The target, RNA polymerase sigma factor from Flavobacteriaceae (perhaps one domain of it): MLQKKLKDGDSKALEEIYNLYFSKVYAVAIKFVKNESVALDLVQDSFLKIWKNRSSINLELPLDQQLYVITKNVVFDHFRKKVNEEKLLREYKLHQEQARNPTTSSENDQLKKLNGLLEQLPKRQQEIFKLIKFQGYTYNEVASKLGISKHTVSSHFSTAMKFLKKNSRLFSFFFPIL
The starting binder, a 69-residue minibinder: MSLREFVERTREALLEILDDAFRRAWRSADDDDDDDDDDDAADLSDLLRTVLVLFSKAKEVLEALDEAR

Backbone model:
């Protein structure tokens, strides 16, 4: 019903959808950004995009599912833009130096250090990290696969993430100073 | 394994993990049955940023390798 009205250009339908889904979209956005103001901007961008793309709404799919796709794209695009801005600023500073350094040696070292950090984890934590992050298993699937409790999987994964976060100075070099 | 192959495989795996993490976050916003996984939200922000920086770097490395022919 609301999807049909929204597809037909009824702006009151957008207001109703916003009121129904604001808290959910915000709750998800804030998990991925650490700033309430940025999260609110992403919420507004999400609802603006569903309005702009209203003619493409699929009436056969739940509105929740379509908001999922839009919200994911808005959050990921935000981070892509931020990464590109940091890259352009870095390249601008390097260009001013007029130095042409071989790029492959330094960047190979960075990738090698990332691999080295992963290998420093205890073997069980490496295995759990790879199953969850690289192969897409859920905590329950990993617990069943390894014959341990979900709580143990969560504890090992949390410890591994804390270690990588503590040692993520390799990636902070490319993040904004702000 | 070559540098190119390693970069491409790592990128694909991390994208799949990010998509799964976002799907779980979306479902947990609906579902009260989610356990105490709040620490994952902070780590996900750092992971997303890290993965996207690596993708930007991977693209630069692959382009540089192609231009070196």
């Amino acid at each position: 019903m609301l999807q049909k009205k929204l597809k037909d250009g009824d702006s009151k339908a957008l207001e109703e959808i916003y009121n129904l889904y604001f808290s959910k979209v915000y709750a998800v956005a804030i998990k991925f950004v650490k700033n309430e103001s940025v999260a609110l901007d992403l919420v507004q961008d999400s609802f603006l995009k569903i309005w702009k793309n209203r003619s493409s709404i699929n009436l056969e799919l739940p509105l929740d599912q379509q908001l999922y796709v839009i919200t994911k794209n808005v959050v990921f695009d935000h981070f892509r833009k931020k990464v590109n801005e940091e890259k352009l600023l870095r390249e601008y500073k390097l260009h001013q130096e007029q130095a042409r350094n071989p790029t492959t040696s330094s960047e190979n070292d960075q990738l090698k250090k990332l691999n080295g950090l992963l290998e420093q984890l205890p073997k069980r934590q490496q295995e759990i990290f790879k199953l969850i992050k690289f192969q897409g298993y859920t905590y329950n699937e990993v617990a069943s696969k390894l014959g341990i409790s979900k709580h143990t999987v969560s504890s090992h994964f949390s410890t591994a993430m804390k270690f990588l976060k503590k040692n993520s100075r390799l990636f902070s070099f490319f993040f904004p100073i702000l | 394994m070559s540098l190119r192959e390693f970069v491409e495989r790592t990128r694909e795996a991390l994208l799949e993990i990010l998509d799964d993490a976002f799907r779980r976050a979306w479902r947990s916003a609906d579902d009260d049955d989610d356990d105490d996984d709040d620490d994952d939200a902070a780590d996900l922000s750092d992971l997303l940023r890290t993965v996207l920086v690596l993708f930007s770097k991977a693209k630069e490395v692959l382009e540089a390798l192609d231009e070196a022919r």

What does this target offer a binder? A sigma factor guides RNA polymerase to the promoters where transcription begins. The site considered here lies mostly on the target's helices. One stretch is rich in greasy and aromatic residues, among them F32, L67, Y68, F76, F79 and V83, with lysines such as K24, K31, K72 and K87 set around them. Another stretch holds I132, Y139, F157 and M161, with K150 and E141 close by. The binder has two helices, helix 1 and helix 2, joined by a loop full of aspartates.

Nothing here comes from the bench: the structures are computed, and each effect is called from a structure prediction model's own score for the interface. Each candidate is compared with the template, the best design at that point, and replaces it only if it is predicted to do better.

## D37K + L52V

Is it correct to say that the D37K + L52V candidate outperforms the template, here the starting design, in binding the target? Incorrect; the two are predicted to perform on par, and the template stays. D37 sits in the loop and L52 in helix 2. Neither the starting design nor this candidate settles into a trustworthy predicted pose, so there are no contacts to compare. Swapping an acid for a base, and one greasy side chain for a smaller one, leaves the prediction where it was.

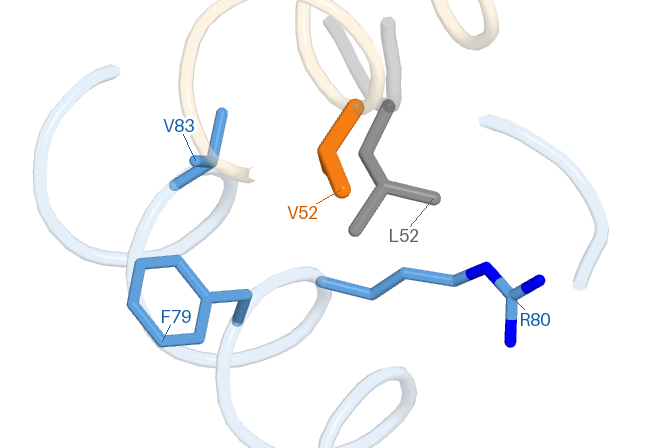
L52V, with the old leucine in gray, the new valine in orange and the target's F79, R80 and V83 in blue. These views use one predicted model apiece and draw its polar contacts as dashes; the text follows the consensus of the predictions, so the two can differ.

## A29V + L52Y

Would the A29V + L52Y candidate bind the target better or worse than the template? Better, by prediction, and both mutations are carried forward. The model now commits to a pose. In helix 1, V29 rests against the target's K24, A27 and V28. In helix 2, Y52 lies against F76, F79, R80 and V83. A likely reason is that the larger side chains cover more of a greasy surface, and tyrosine adds an aromatic ring among phenylalanines. The two mutations arrive together, so neither can claim the gain.

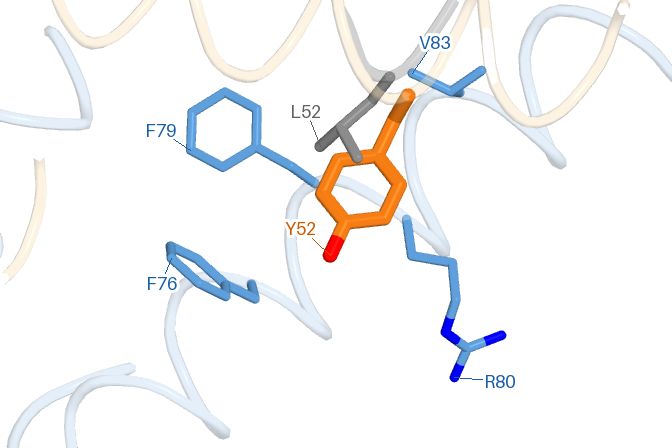
L52Y beside the target's F76, F79, R80 and V83.

## S45W + Y52H

Is it true that S45W + Y52H would leave binding to the target unaffected? No, binding is predicted to drop, and the template stays. In the template, the side chain of S45, in helix 2, hydrogen-bonds to the backbone of the target's F32, while Y52 covers F76, F79, R80 and V83. The candidate has no reliable pose, so the fate of each contact is unknown. Histidine is also aromatic, but it is smaller and more polar than tyrosine, which may suit this greasy patch less well. The tryptophan could equally be at fault.

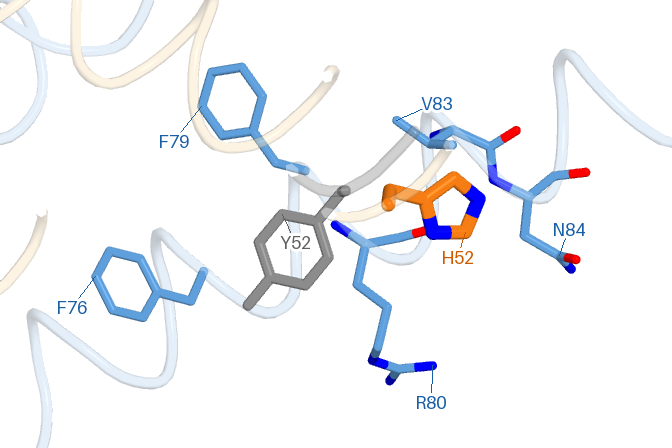
Y52H, with the target's F76, F79, R80, V83 and N84 around it.

## F22L + Y52Q

In which direction does F22L + Y52Q shift affinity for the target? Sharply downward, by prediction, so the template stays. F22 sits in helix 1 and touches more of the target than most residues do: V28, F32, Y68, T71, K72, V75 and F76. Y52 has its own greasy patch in helix 2. With both changed, the model no longer finds a dependable pose. Leucine is greasy but has no ring, and glutamine is polar, so both plausibly fit aromatic surroundings less well. How the loss divides between them is unknown.

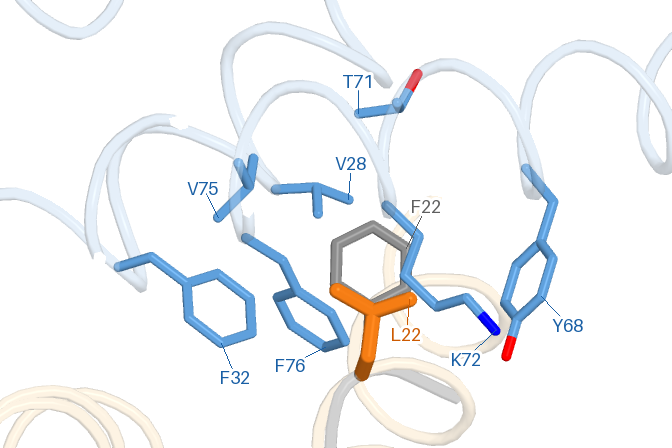
F22L amid the target's V28, F32, Y68, T71, K72, V75 and F76.

## R23E + V53T

Is it correct to say that the R23E + V53T candidate outperforms the template? Correct; it is predicted to bind better, and both mutations join the template. Do the contacts tell us why? Hardly. Position 23, in helix 1, leans on the target's Y68 as arginine and still does as glutamate. Position 53, in helix 2, goes from packing against V83 as valine to only grazing it as threonine. Elsewhere R49 gains contact with F79, but that is thin evidence for a cause.

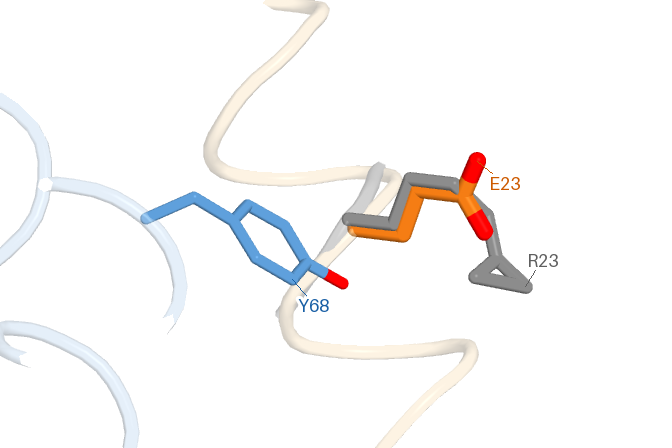
R23E next to the target's Y68.

## F22L + T53I + E60Q

Would the F22L + T53I + E60Q candidate bind better or worse than the template? Much worse, by prediction, and the template stays. Once more there is no pose to trust. In the template, F22 fills its place among V28, F32, Y68, T71, K72, V75 and F76, T53 grazes V83, and E60, in helix 2, forms a salt bridge with the target's K87 despite having E91 nearby. Glutamine carries no charge and cannot keep that salt bridge, which may contribute. So may the loss of the ring at 22, and the three mutations are not separated.

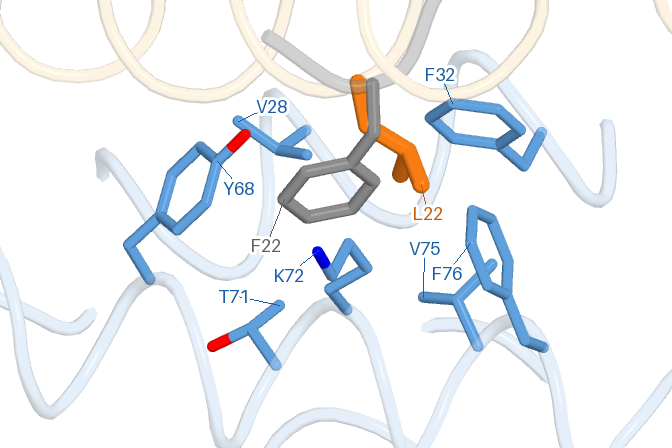
F22L, with the target's V28, F32, Y68, T71, K72, V75 and F76 nearby.

## E67L

Is it true that E67L would leave binding to the target unaffected? No, binding is predicted to rise, and the mutation is carried forward. This one stands alone, so the gain belongs to it. Yet position 67, near the end of helix 2, has no lasting contact with the target either as glutamate or as leucine. What appears is a salt bridge between the binder's E63 and the target's K133, one helical turn away. Whether that accounts for the gain, the contacts cannot say.

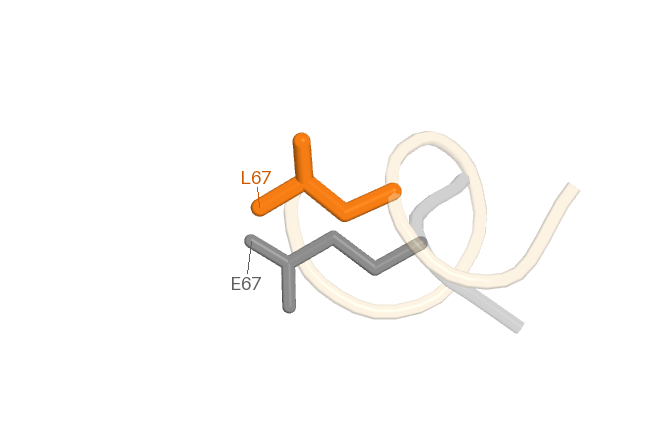
E67L near the end of helix 2, where no target residue is close enough to be drawn.

## R11E + D36G

In which direction does R11E + D36G shift affinity? Upward, by prediction, and both mutations enter the template. This should surprise us, because R11, in helix 1, gives up a salt bridge with the target's E141, and the new E11 only brushes T138. D36, in the loop, touches nothing before or after. The gains lie in helix 2, where F55 now packs against T138, K59 against I132 and L62 against Y139. These added contacts may outweigh the lost charge pair, though neither mutation can be singled out.

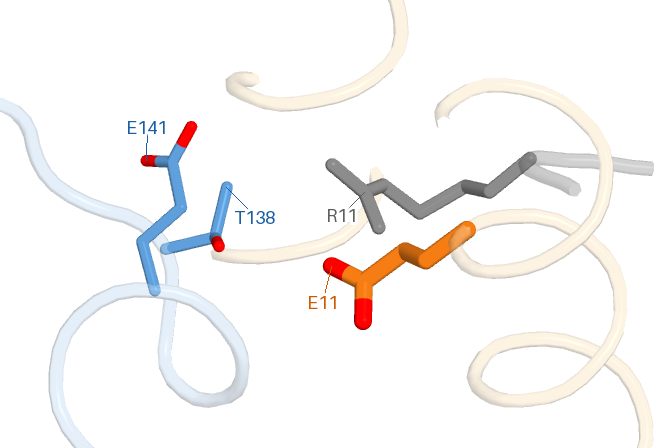
R11E near the target's T138 and E141.

## F6R

Is it correct to say that the F6R candidate outperforms the template? Incorrect; performance is predicted to be on par, and the template stays. F6 sits early in helix 1 and makes no lasting contact with the target, and R6 makes none either. That probably explains why so drastic a swap, greasy ring to positive charge, matters so little. The one recorded change is elsewhere: E60 no longer packs against K87.

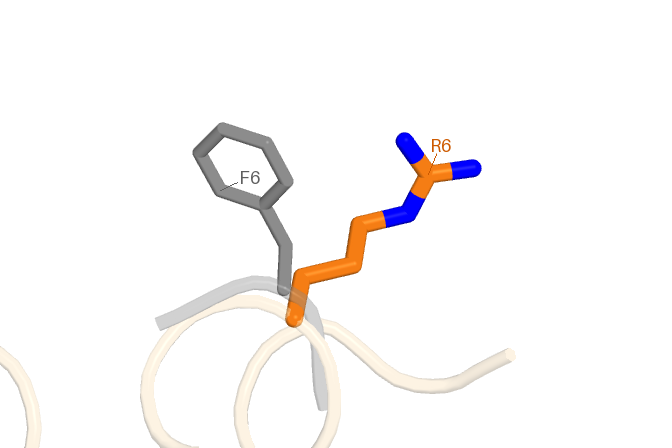
F6R, with no target residue close enough to be drawn.

## E12Q + F55S

Would the E12Q + F55S candidate bind better or worse than the template? Much worse, by prediction, and the template stays. E12, in helix 1, holds a salt bridge with the target's K150, and the uncharged glutamine makes no steady contact. F55, in helix 2, packs against T138, and the small, polar serine does not. The hydrogen bond from D66's backbone to the target's S158 goes as well. Losing a charge pair and a large greasy side chain at once is a reasonable explanation, but their shares stay unknown.

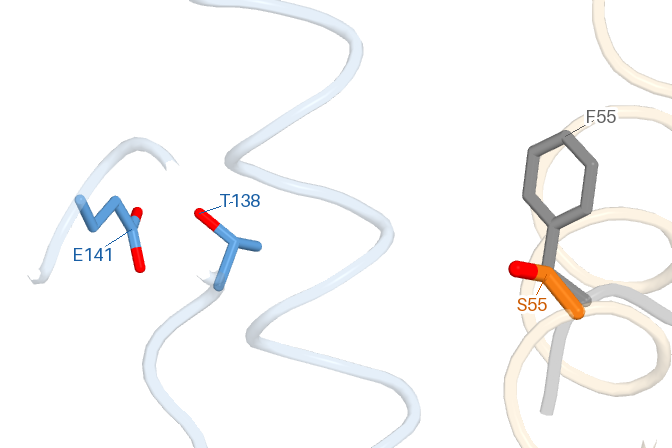
F55S near the target's T138 and E141.

## W26Y + F55M

Is it true that W26Y + F55M would leave binding unaffected? Yes, essentially unaffected, by prediction, so the template stays. W26, in helix 1, packs against K24, V28, D64, L67, Y68 and T71 and hydrogen-bonds to D64. Tyrosine gives up L67 and T71 but keeps the rest of the packing and the bond to D64, and it adds hydrogen bonds to the backbone of D64 and Y68. M55 still packs against T138. Both replacements keep size and much of the greasy character, which probably helps them pass.

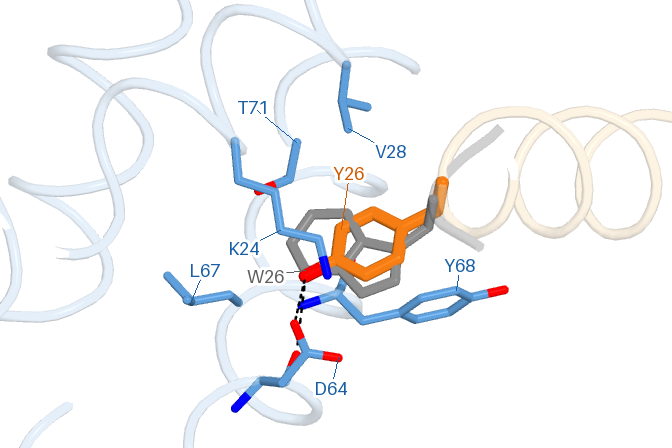
W26Y among the target's K24, V28, D64, L67, Y68 and T71.

## L44I + E60A

In which direction does L44I + E60A shift affinity? Steeply downward, by prediction, and the template stays. Both positions are in helix 2. L44 packs against the target's K31 and F32, and isoleucine keeps only F32. E60 loses both its packing and its salt bridge with K87, since alanine is small and uncharged. The whole pose shifts too, and R49's salt bridge with E86, F55's contact with T138 and K59's hydrogen bond to the backbone of I132 all disappear. With so much moving, the blame cannot be divided.

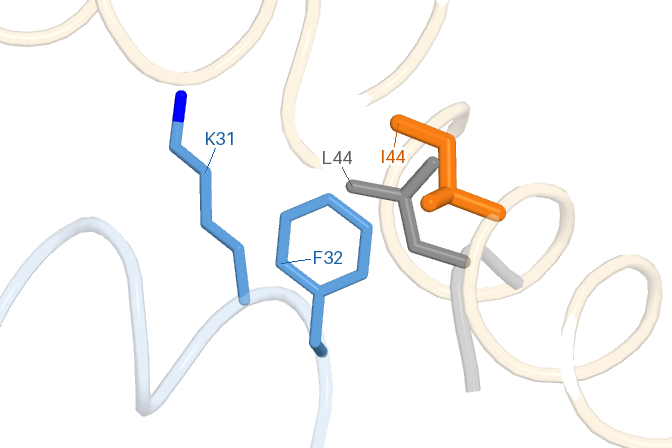
L44I beside the target's K31 and F32.

## D30K + R49L

Is it correct to say that the D30K + R49L candidate outperforms the template? Incorrect; it is predicted to perform on par, and the template stays. D30, at the end of helix 1, forms a salt bridge with the target's K24, and a lysine there sets like charges side by side. R49, in helix 2, packs against F79 and pairs with E86, though K82 sits uncomfortably close. Leucine drops the pairing and packs against F79 and K82 instead. Perhaps that greasy contact offsets the lost charge pairs, but the two mutations are only seen together.

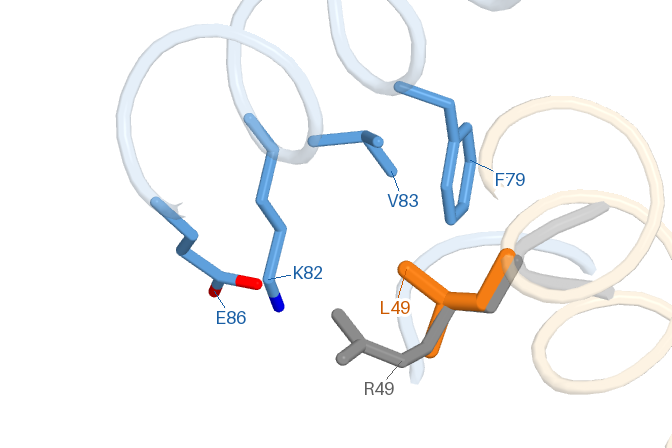
R49L with the target's F79, K82, V83 and E86.

## L15R + L48M + E63I

Would the L15R + L48M + E63I candidate bind better or worse than the template? Better, by prediction, and all three mutations are carried forward. In helix 1, L15 only skims N140, while R15 forms a salt bridge with the target's E141, a natural match of opposite charges. In helix 2, M48 keeps L48's contacts with F32, F76 and F79. E63 gives up its salt bridge with K133 and its packing on L178, and I63 packs against Y139 and F157. K59 also gains a hydrogen bond to the backbone of Y137, and L67 now packs against S158, while D66's backbone bond to S158 is lost. The new charge pair may help, but the trio shares the credit.

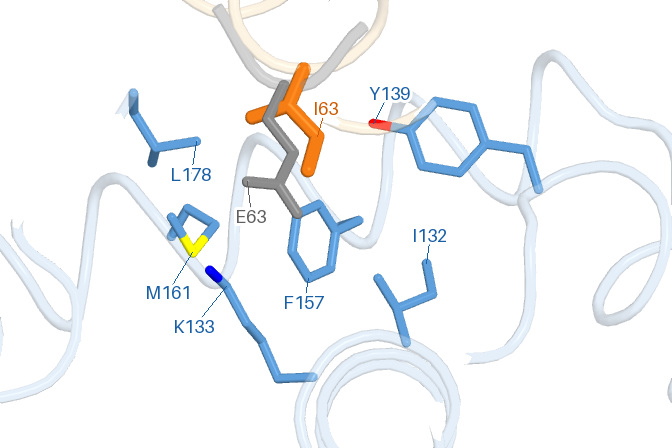
E63I near the target's I132, K133, Y139, F157, M161 and L178.

## F22W + W26H

Is it true that F22W + W26H would leave binding unaffected? No, binding is predicted to drop a long way, and the template stays. These helix 1 neighbors sit in the same aromatic region of the target, with F22 against F32, Y68 and F76, among others, and W26 against Y68, L67 and D64. The candidate has no pose worth reading. Tryptophan is bulkier than phenylalanine, and histidine is smaller and more polar than tryptophan, so either could fit poorly.

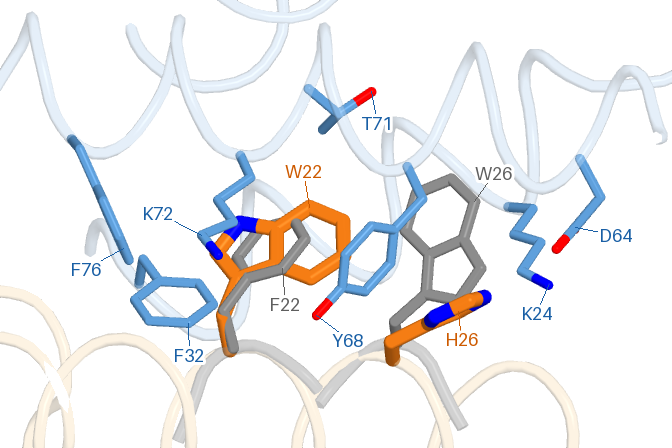
F22W and W26H, with the target's K24, F32, D64, Y68, T71, K72 and F76.

## D35G + D37T + D38I

In which direction does D35G + D37T + D38I shift affinity? Neither; it is predicted to stay about the same, and so does the template. D35 and D37 lie in the loop and D38 at the start of helix 2. None has a steady contact with the target before or after, which likely explains the indifference. I63 does lose its contact with Y139, without visible cost.

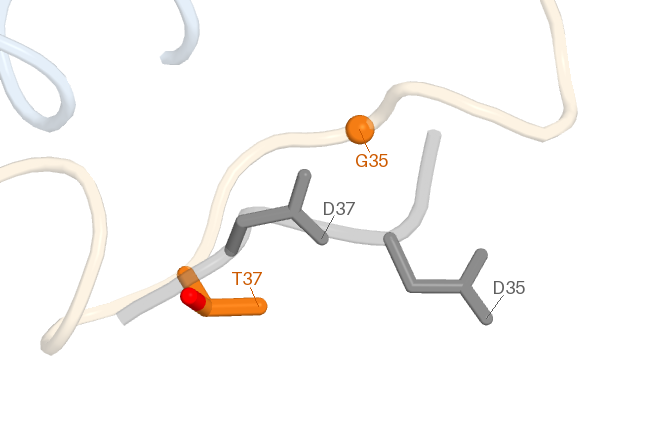
D35G and D37T in the loop, with no target residue close enough to be drawn.

## K59R

Is it correct to say that the K59R candidate outperforms the template? Incorrect; performance is predicted to be on par, and the template stays. K59, in helix 2, packs against I132, and its side chain hydrogen-bonds to the backbone of I132 and Y137. Arginine, also long and positive, still packs against I132, adds G136, and bonds to the backbone of G136 and Y137. It also comes near the like-charged K87, and L67 loses S158. The similar chemistry probably keeps the balance level.

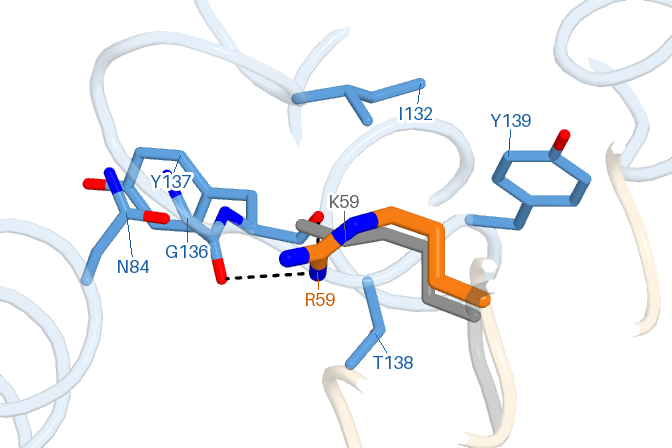
K59R around the target's N84, I132, G136, Y137, T138 and Y139.

## L62F

Would the L62F candidate bind better or worse than the template? Neither; the two are predicted to be about the same, and the template stays. L62, in helix 2, packs against the target's Y139, and so does F62. K59 gains contact with Y139, but I63 loses its packing there, D66 loses its hydrogen bond to the same residue, and A41 no longer touches K31. One greasy side chain replaces another, and the small gains and losses seem to cancel.

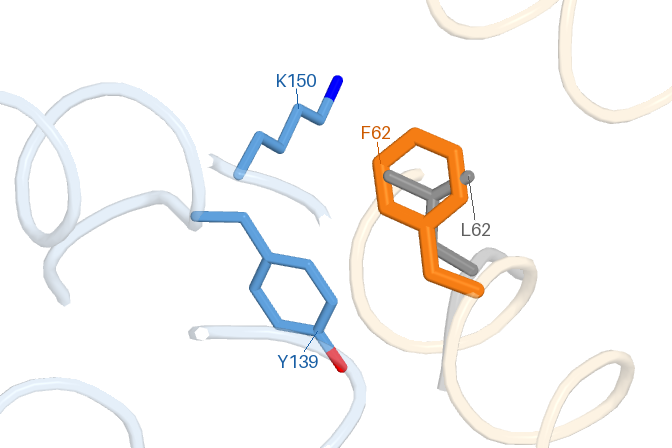
L62F beside the target's Y139 and K150.

## What the target wants

The template left standing is the overall best, carrying A29V, L52Y, R23E, V53T, E67L, R11E, D36G, L15R, L48M and E63I: MSLREFVERTEEALREILDDAFERAWRSVDDDDDDGDDDDAADLSDLMRTVYTLFSKAKEVLIALDLAR

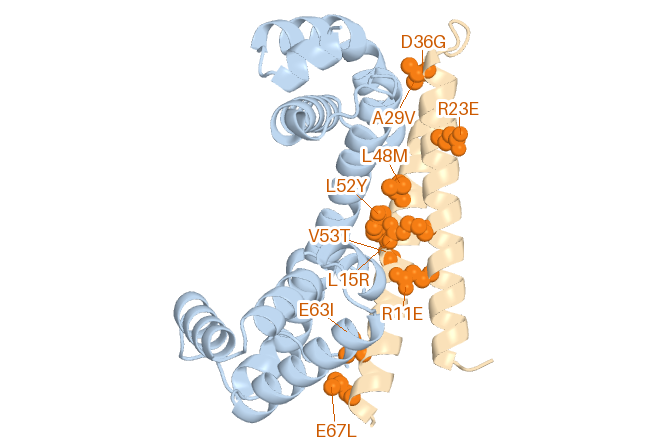
The whole final complex, with the target in pale blue, the binder in pale orange and the side chains that differ from the start as orange spheres.

It is predicted to bind far better than the starting design, and its modelled interface is confident. Whether it binds in reality is unknown.

So what do the predictions favor? Above all, aromatic side chains in the greasy groove. They favor phenylalanine at 22, since leucine and tryptophan there both come with large predicted losses, though always alongside other mutations. At 26 a large aromatic seems to suffice: tyrosine passes, while histidine appears only in a failing pair. At 52, tyrosine is the choice over leucine, valine, histidine or glutamine, again with partners clouding the comparison.

Farther along helix 2, greasy side chains suit 48, 55, 62 and 63. Methionine can stand in for phenylalanine at 55, while serine appears only in a steep loss. Leucine at 67 is the one gain traced to a single mutation, and in the final model it packs against S158, M161 and K162.

Charge works best when matched to its partner. The predictions favor keeping glutamate at 60, facing K87, because both neutral replacements come with large losses, though never alone. A long positive side chain suits 59, and arginine at 15 pairs with E141. Yet charge pairs are not sacred: the candidate that loses R11's pairing improves, and the one that changes D30 and R49 holds level.

What is best avoided? Small or polar replacements where the binder meets greasy surface, and neutral ones at 60. Position 6 and the loop, by contrast, tolerate change but offer little to gain from the swaps tried here.